The starting design is a nanobody modelled against the N-terminal domain of a NifU-type iron-sulfur cluster assembly protein from Pseudomonadota. All structures and binding effects here are predictions, not experimental findings.

Target: MDYESEVKQRFLSPNRVKSFEEGIAGVVSGESSDRTLNVWVRFQVQVINGLIRTIRFNVYGCPYTVAAVDWAAEWLEGRETGALLDLGMIDRRKELGVPVDRLGKLLLIEDAAAACQKKLERLTTQDGN

Starting nanobody: QVQLQESGGGLVQAGGSLRLSCAASGSIADAVRVGWYRQAPGKQRELVAAISGDGDIMYANSVKGRFTISRDNAANTVYLQMNSLKPEDTAVYYCNVFILDEGNRPHEYWGQGTQVTVSS

Here is the predicted structure of the unmutated complex.
Amino acid sequence: MDYESEVKQRFLSPNRVKSFEEGIAGVVSGESSDRTLNVWVRFQVQVINGLIRTIRFNVYGCPYTVAAVDWAAEWLEGRETGALLDLGMIDRRKELGVPVDRLGKLLLIEDAAAACQKKLERLTTQDGN
Amino acid sequence: QVQLQESGGGLVQAGGSLRLSCAASGSIADAVRVGWYRQAPGKQRELVAAISGDGDIMYANSVKGRFTISRDNAANTVYLQMNSLKPEDTAVYYCNVFILDEGNRPHEYWGQGTQVTVSS
């Protein structure tokens, strides 16, 4: 349990996490939490022309959860919005150094990202016809 | 709903030790995370040490080997033992507790802070 880094420490700081300003177009929010698993995750995603231009997050949990959320945000930024359903966090467990007994936490990260995609799909179906 | 009160700060010479305490007015046993942050003048607040709800302990690189976080669930208290203090450790130290309620809603609590000053 020694994968802490200065990058991950910066993402745990409460003053690093800021909401997007009110009224910015193309921003959706998705979150997940589980009291039993000790996880709370929120993504905020700005989408322009079908691409994730900026992603911000808040997370409270164990160091493995924080590191995984940080990785997910980095991986998503610049991709098409479909990537919100394609994180594959379980498949990346060994790469991320996440122990088997923490796998449920990775699924909550996927859920927060999927919540963002669900909101984006609602917006496009309202305007797509 | 939960009030946090820090104590144990003060003025100490470089190389000295202090023990900070954070007393909670309610149970913190089920917290998702308890921790200590610090803020030096003109700087952003930074994490110093934390204990997760799964029992993982994390330290900022600048304090590893010198600081020890612990908790006493019976006393609803979190501690920070600070050894080998340096002038760079001078800051206001804040206790922080993050809890999810039965509806999975987040609640974050902060203490008012305690000043630690390390003279050279």

Numbering runs sequentially along each chain, without an antibody scheme. The nanobody's CDR3 lies across the target's strands, with Phe98, Leu100, Pro106 and Glu108 around target Trp40 and Tyr60, and backbone hydrogen bonds to target Ser33 and Arg35. CDR1 also reaches target Arg35 and Tyr60. CDR2 sits by target Cys62 and Pro63, and its aspartates pair with target Arg102 and Lys105. Each design is built on, and compared with, the best so far, called the template.

## Design 1: positions 59 and 96

The changes are Tyr59Ile in CDR2 and Asn96His in CDR3, whose original residues only graze target Glu4 and Tyr60, respectively. Judged against the template, this variant's predicted hold on the target is firmer.

Ile59 makes no lasting contact, but His96 rests against target Tyr60, and binder Asp101 gains a backbone hydrogen bond to target Arg35. A histidine ring plausibly covers tyrosine better than a small amide does, though this pair cannot assign the credit. Both changes enter the template.

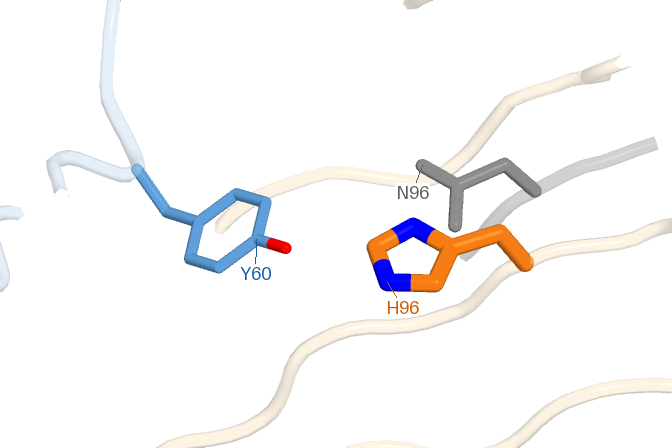
Asn96His beside target Tyr60, with the old side chain in gray, the new one in orange and the target in blue. Each close-up shows one of several predicted models, with close polar atoms joined by dashes; the text follows the consensus of the predictions, so the two can differ.

## Design 2: positions 101 and 104

Asp101Glu and Asn104Gln each lengthen a CDR3 side chain. Asp101 bonds through its backbone to target Arg35, while Asn104 lies against target Ser33 and Asp34 and hydrogen-bonds to Ser33 and the Arg35 backbone. With both in place, the binder is predicted to fall far short of the template.

No reliable placement emerges. The loop's hydrogen bonds may depend on exact reach, so that even unchanged functional groups no longer fit.

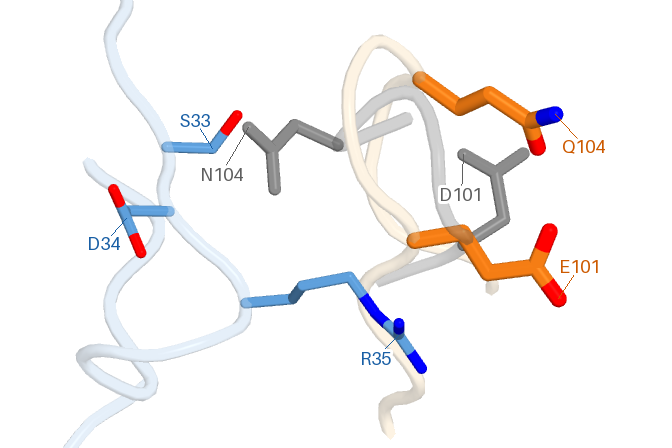
Asp101Glu and Asn104Gln, overlaid on the template's pose, near target Ser33, Asp34 and Arg35.

## Design 3: positions 54 and 101

Asp54Ser and Asp101Asn remove two negative charges. Asp54 touches target Arg102 and forms a salt bridge with Lys105, and Asp101 has its backbone bond to target Arg35. The pair is predicted to reduce affinity sharply.

The binder's position becomes uncertain. Losing acids near basic target residues could be responsible, but either change might dominate.

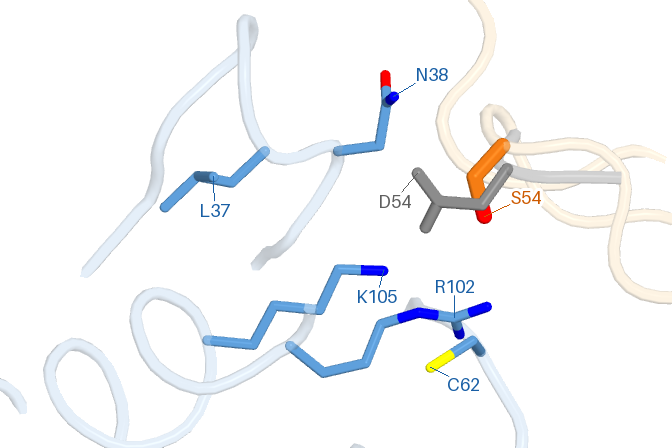
Asp54Ser near target Asn38, Arg102 and Lys105.

## Design 4: positions 52 and 54

Ser52Phe enlarges a CDR2 residue that touches target Cys62, and Asp54Ala removes the acid beside target Arg102 and Lys105. If the binder takes on both, its engagement will likely be severely impaired.

There is no dependable complex to inspect. A rigid ring might crowd the site, and alanine cannot keep the salt bridge.

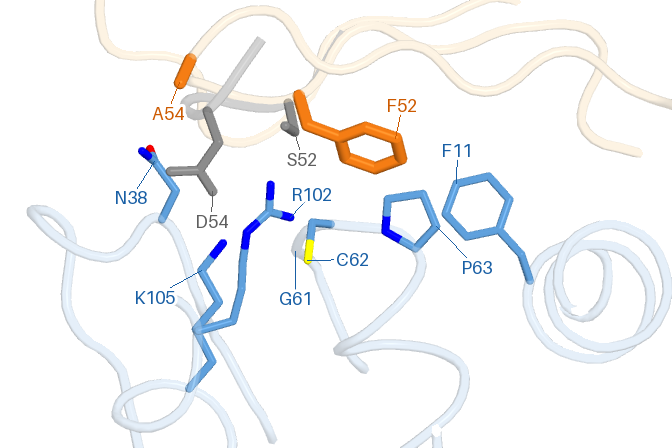
Ser52Phe and Asp54Ala near target Cys62, Pro63, Arg102 and Lys105.

## Design 5: positions 106 and 108

Pro106Ile and Glu108Tyr alter CDR3, where Pro106 leans on target Trp40 and Glu108 touches and hydrogen-bonds to target Tyr60. Together they produce much looser predicted binding.

The model finds no convincing arrangement. Proline may shape the loop as well as cover tryptophan, and a bulky tyrosine is unlikely to reproduce glutamate's bond.

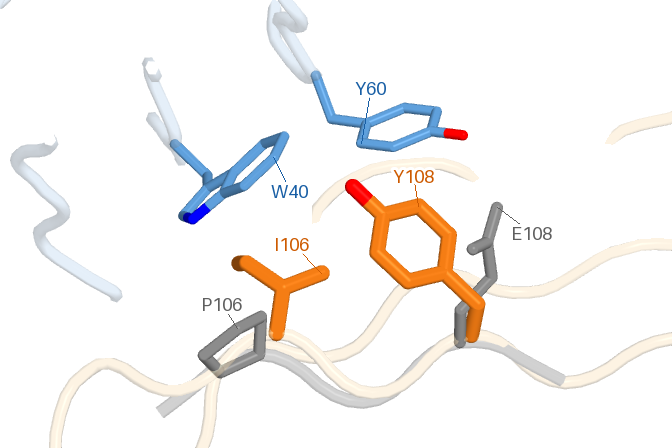
Pro106Ile and Glu108Tyr, overlaid on the template's pose, beside target Trp40 and Tyr60.

## Design 6: positions 52 and 53

Ser52Glu and Gly53Asn replace small CDR2 residues, the serine touching target Cys62 and the glycine skimming target Asn38. Against the target, they make for a far worse binder in the model.

The docking is again unresolved. Glutamate may bring charge to a largely nonpolar spot, or the turn may need glycine's flexibility.

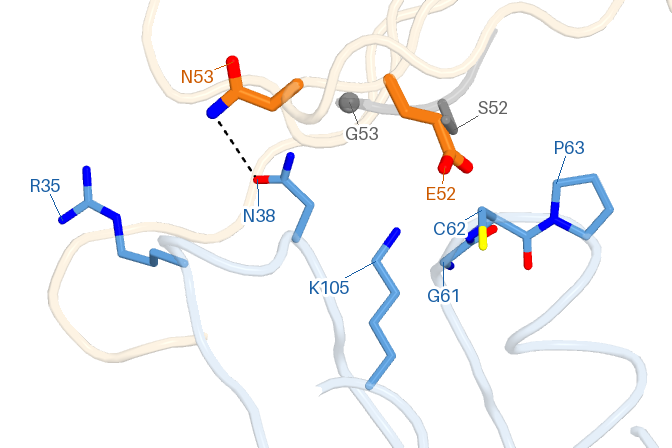
Ser52Glu and Gly53Asn near target Asn38, Cys62 and Pro63.

## Design 7: position 33

Arg33Gln shortens and neutralizes a CDR1 residue lying against target Tyr60. This variant's predicted grip is firmer than the template's.

Gln33 touches the same tyrosine, so the contacts do not explain the gain. Arginine's charge or length may have been a burden. The change is carried forward.

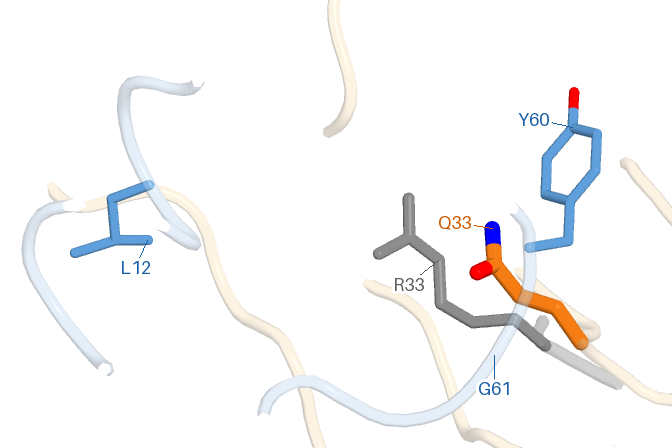
Arg33Gln near target Leu12, Tyr60 and Gly61.

## Design 8: position 33

Gln33Met swaps the amide against target Tyr60 for a nonpolar chain. With it in place, the binder roughly matches the template in the prediction.

Met33 keeps the contact, and binder Lys64 no longer sits close to the like-charged target Lys8, without evident benefit. Position 33 seems to accept either neutral, flexible side chain. The template keeps glutamine.

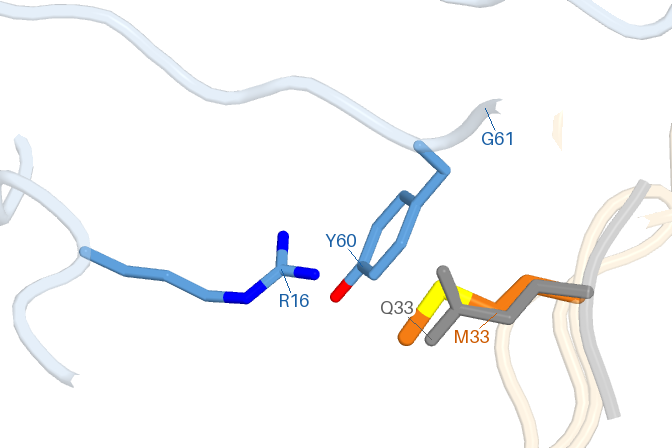
Gln33Met near target Arg16, Tyr60 and Gly61.

## Design 9: positions 32 and 104

Val32Lys changes a CDR1 residue nestled against target Asn38 and Tyr60. Asn104Gly removes the side chain from the network at target Ser33, Asp34 and Arg35. The pair is predicted to reduce affinity greatly.

Lys32 hydrogen-bonds to target Asn38 and the Arg35 backbone but leaves Tyr60, and Gly104 keeps only the backbone bond to target Ser33. Binder Asp54 gains a bond to target Asn38, while Asp30, Ser52 and Asp54 lose target Arg35, Cys62 and Arg102, respectively. The new bonds apparently cannot repay these losses.

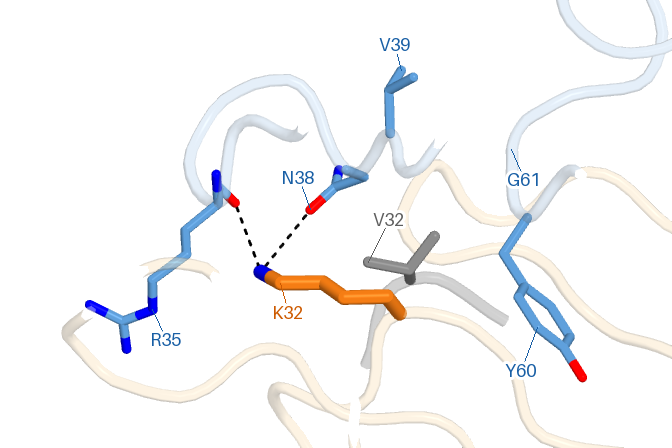
Val32Lys near target Arg35, Asn38 and Tyr60.

## Design 10: positions 54 and 58

Asp54Val replaces the partner of target Arg102 and Lys105, and Met58Asp replaces a CDR2 residue now resting on target Phe11 and Pro63. With these changes, engagement will likely be badly impaired.

No trustworthy pose results. Both changes look mismatched, putting a nonpolar group beside charges and a charge beside nonpolar rings.

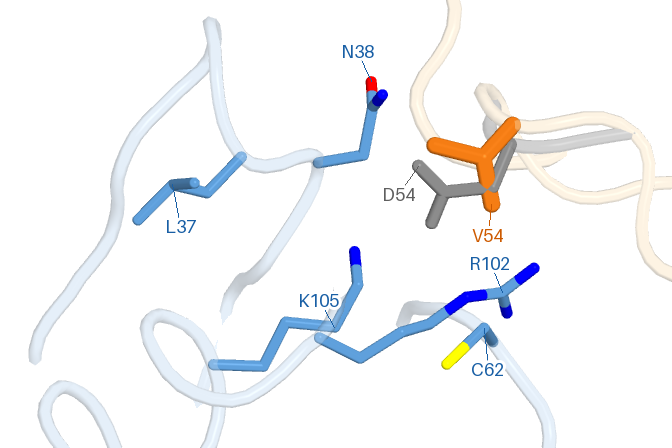
Asp54Val, overlaid on the template's pose, near target Arg102 and Lys105.

## Design 11: positions 32 and 58

Val32Asn makes the contact with target Asn38 and Tyr60 polar, and Met58Trp enlarges the one with target Phe11 and Pro63. The combination produces far looser predicted binding.

Trp58 keeps both partners. Asn32, like lysine before it, trades Tyr60 for hydrogen bonds to target Asn38 and the Arg35 backbone. Binder Asp54 again shifts from target Arg102 to Asn38, while Ser52 loses target Cys62 and Leu100 loses target Asp34. The recurring pattern suggests that a polar residue at 32 unsettles the interface, though neither design isolates it.

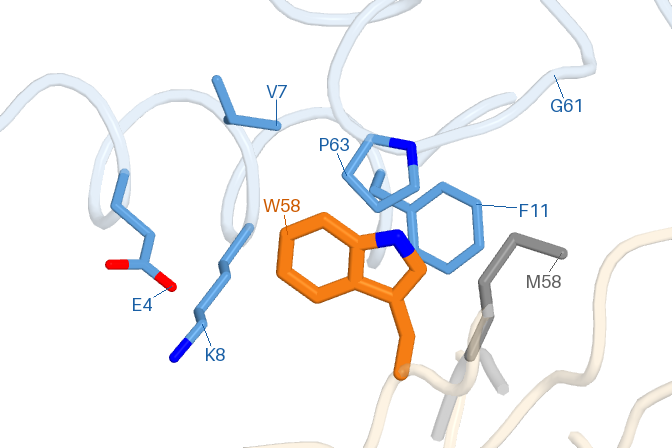
Met58Trp near target Lys8, Phe11 and Pro63.

## Design 12: positions 54 and 96

Asp54Tyr replaces the acid at target Arg102 and Lys105, and His96Met replaces a ring that now both touches and hydrogen-bonds to target Tyr60. They make for a much worse predicted binder.

Tyr54 contacts target Asn38, Cys62 and Lys105, hydrogen-bonding to that lysine and the Leu37 backbone. Met96 touches target Tyr60 without the bond. Salt bridges from binder Asp30 to target Arg35 and from binder Asp56 to target Arg102 also vanish. The lost polar pairings may outweigh the added surface.

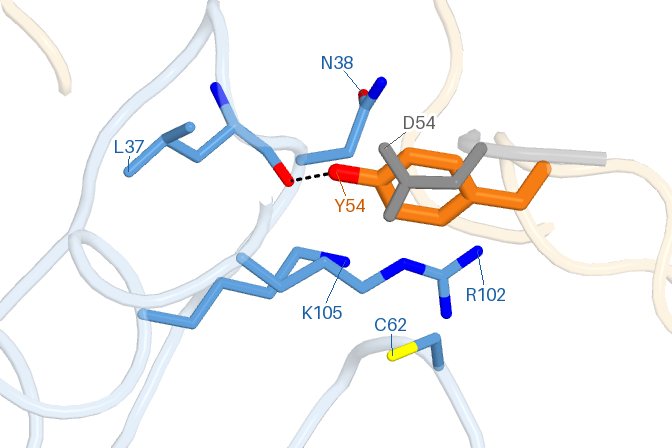
Asp54Tyr among target Leu37, Asn38, Cys62, Arg102 and Lys105.

## Design 13: position 59

Ile59Tyr restores the original residue where isoleucine now brushes target Phe11 and Leu12. The predicted hold is neither appreciably firmer nor looser.

Tyr59 only grazes target Glu4. This position appears peripheral, which points to His96 as the likelier source of the gain in design 1. The template keeps isoleucine.

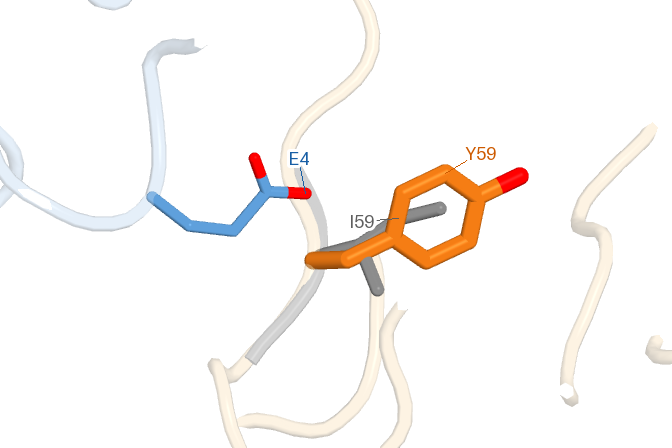
Ile59Tyr near target Glu4, with the template overlaid on the new pose.

## Design 14: position 54

Asp54Gln alone neutralizes the residue that meets target Arg102 and Lys105. With it in place, the binder is predicted to underperform the template.

Gln54 hydrogen-bonds to target Lys105 but loses the salt bridge and the Arg102 contact. In this template, a short acid seems to suit the basic patch better than a longer amide.

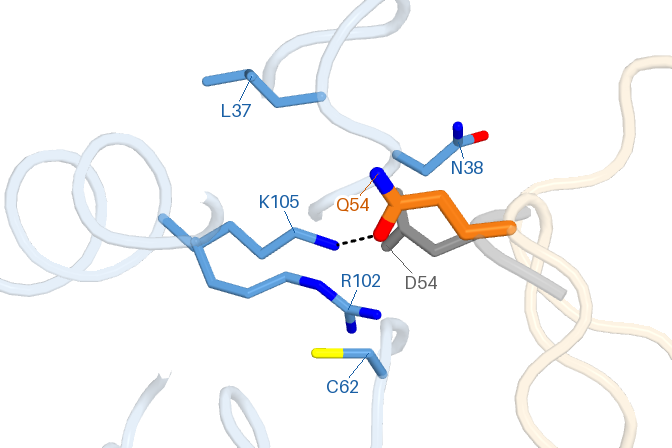
Asp54Gln near target Asn38, Arg102 and Lys105.

## Design 15: position 30

Asp30Ile removes CDR1's salt bridge with target Arg35. The change is predicted to leave affinity about the same.

Ile30 makes only glancing contact with target Arg35 and Asn38. The bridge evidently adds little, perhaps because water competes for it, so its loss probably does not explain designs 9 and 12. Asp30 stays.

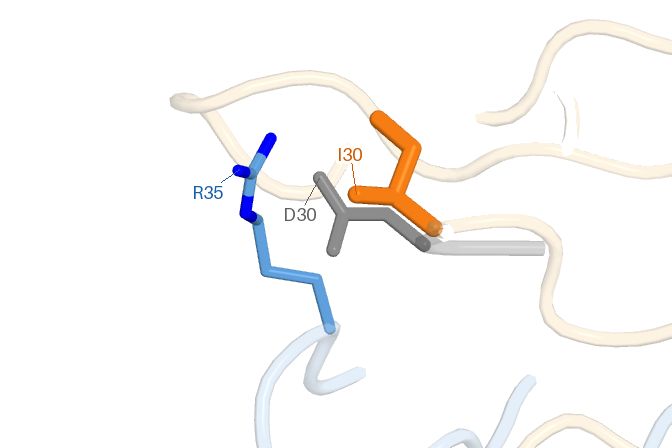
Asp30Ile beside target Arg35.

## Design 16: positions 52 and 59

Ser52Leu replaces the serine against target Cys62, and Ile59Phe replaces the residue brushing target Phe11 and Leu12. If the binder takes on both, its engagement will likely be enhanced.

Leu52 settles against target Pro63, Phe59 just reaches target Leu12, and binder Met58 adds target Tyr3. Binder Asp56 leaves target Pro63, and Asp54 gives up both target Arg102 and Lys105, so its salt bridge is not indispensable. Better nonpolar packing may compensate, with leucine fitting where phenylalanine or glutamate perhaps could not, although no position 52 change is tested alone. Both changes join the template.

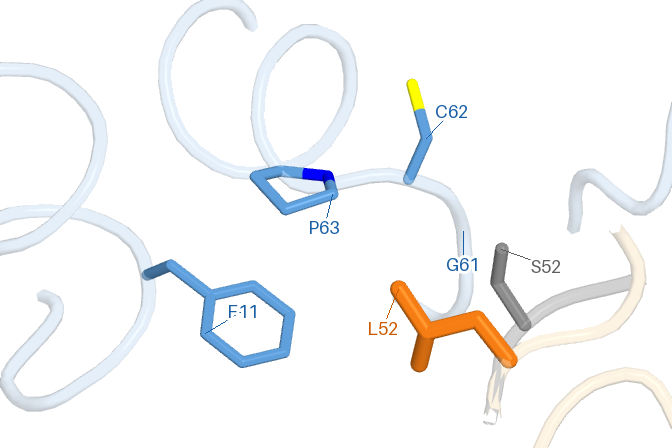
Ser52Leu near target Phe11, Cys62 and Pro63.

## Design 17: positions 56 and 58

Asp56Met replaces a residue now hydrogen-bonded to target Tyr3, and Met58Phe replaces one touching target Tyr3, Phe11 and Pro63. The pair produces looser predicted binding.

Met56 finds no stable partner, Phe58 keeps only target Phe11 and Pro63, and binder Leu52 moves from Pro63 to Phe11. Losing hold of target Tyr3 is a plausible cause.

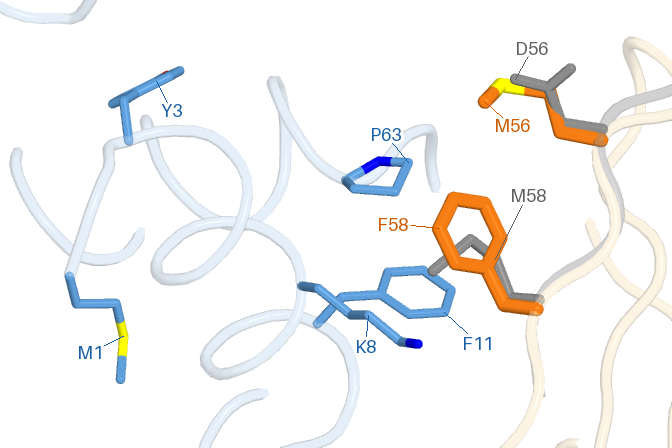
Asp56Met and Met58Phe near target Tyr3, Phe11 and Pro63.

## What the target favors

Design 16 is the best overall, with a confidently modelled interface and far better predicted binding than the start. It carries Arg33Gln, Ser52Leu, Tyr59Phe and Asn96His.

Final nanobody: QVQLQESGGGLVQAGGSLRLSCAASGSIADAVQVGWYRQAPGKQRELVAAILGDGDIMFANSVKGRFTISRDNAANTVYLQMNSLKPEDTAVYYCHVFILDEGNRPHEYWGQGTQVTVSS

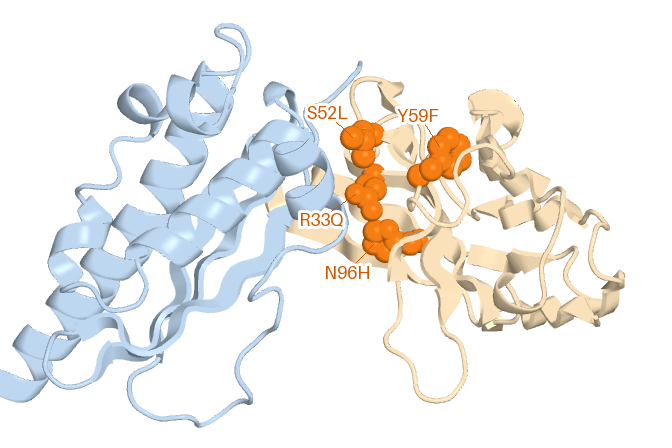
The final complex, with the target in pale blue, the binder in pale orange and side chains that differ from the start as orange spheres.

The predictions favor surrounding target Tyr60 with nonpolar Val32 and Phe98, a neutral glutamine or methionine at 33, and hydrogen bonds from His96 and Glu108. They favor keeping binder Phe98, Leu100 and Pro106 on target Trp40, and the short amide of binder Asn104 along target Ser33 to Arg35.

The target's Tyr3, Phe11 and Pro63 patch appears to suit medium-sized nonpolar chains, binder Leu52 and Met58, with Asp56 supplying a hydrogen bond and framework Leu47 also covering Phe11. Binder positions 30 and 59 look tolerant. Aspartate remains the best-supported choice at 54, even though its salt bridge is absent at the end.

The predictions discourage arginine at binder position 33, polar residues at 32, charges or large rings at 52 and 58, and changes to Gly53 or the CDR3 residues at 101, 104, 106 and 108. Apart from the first, these cautions rest on paired changes, so they mark risks without proving each substitution harmful.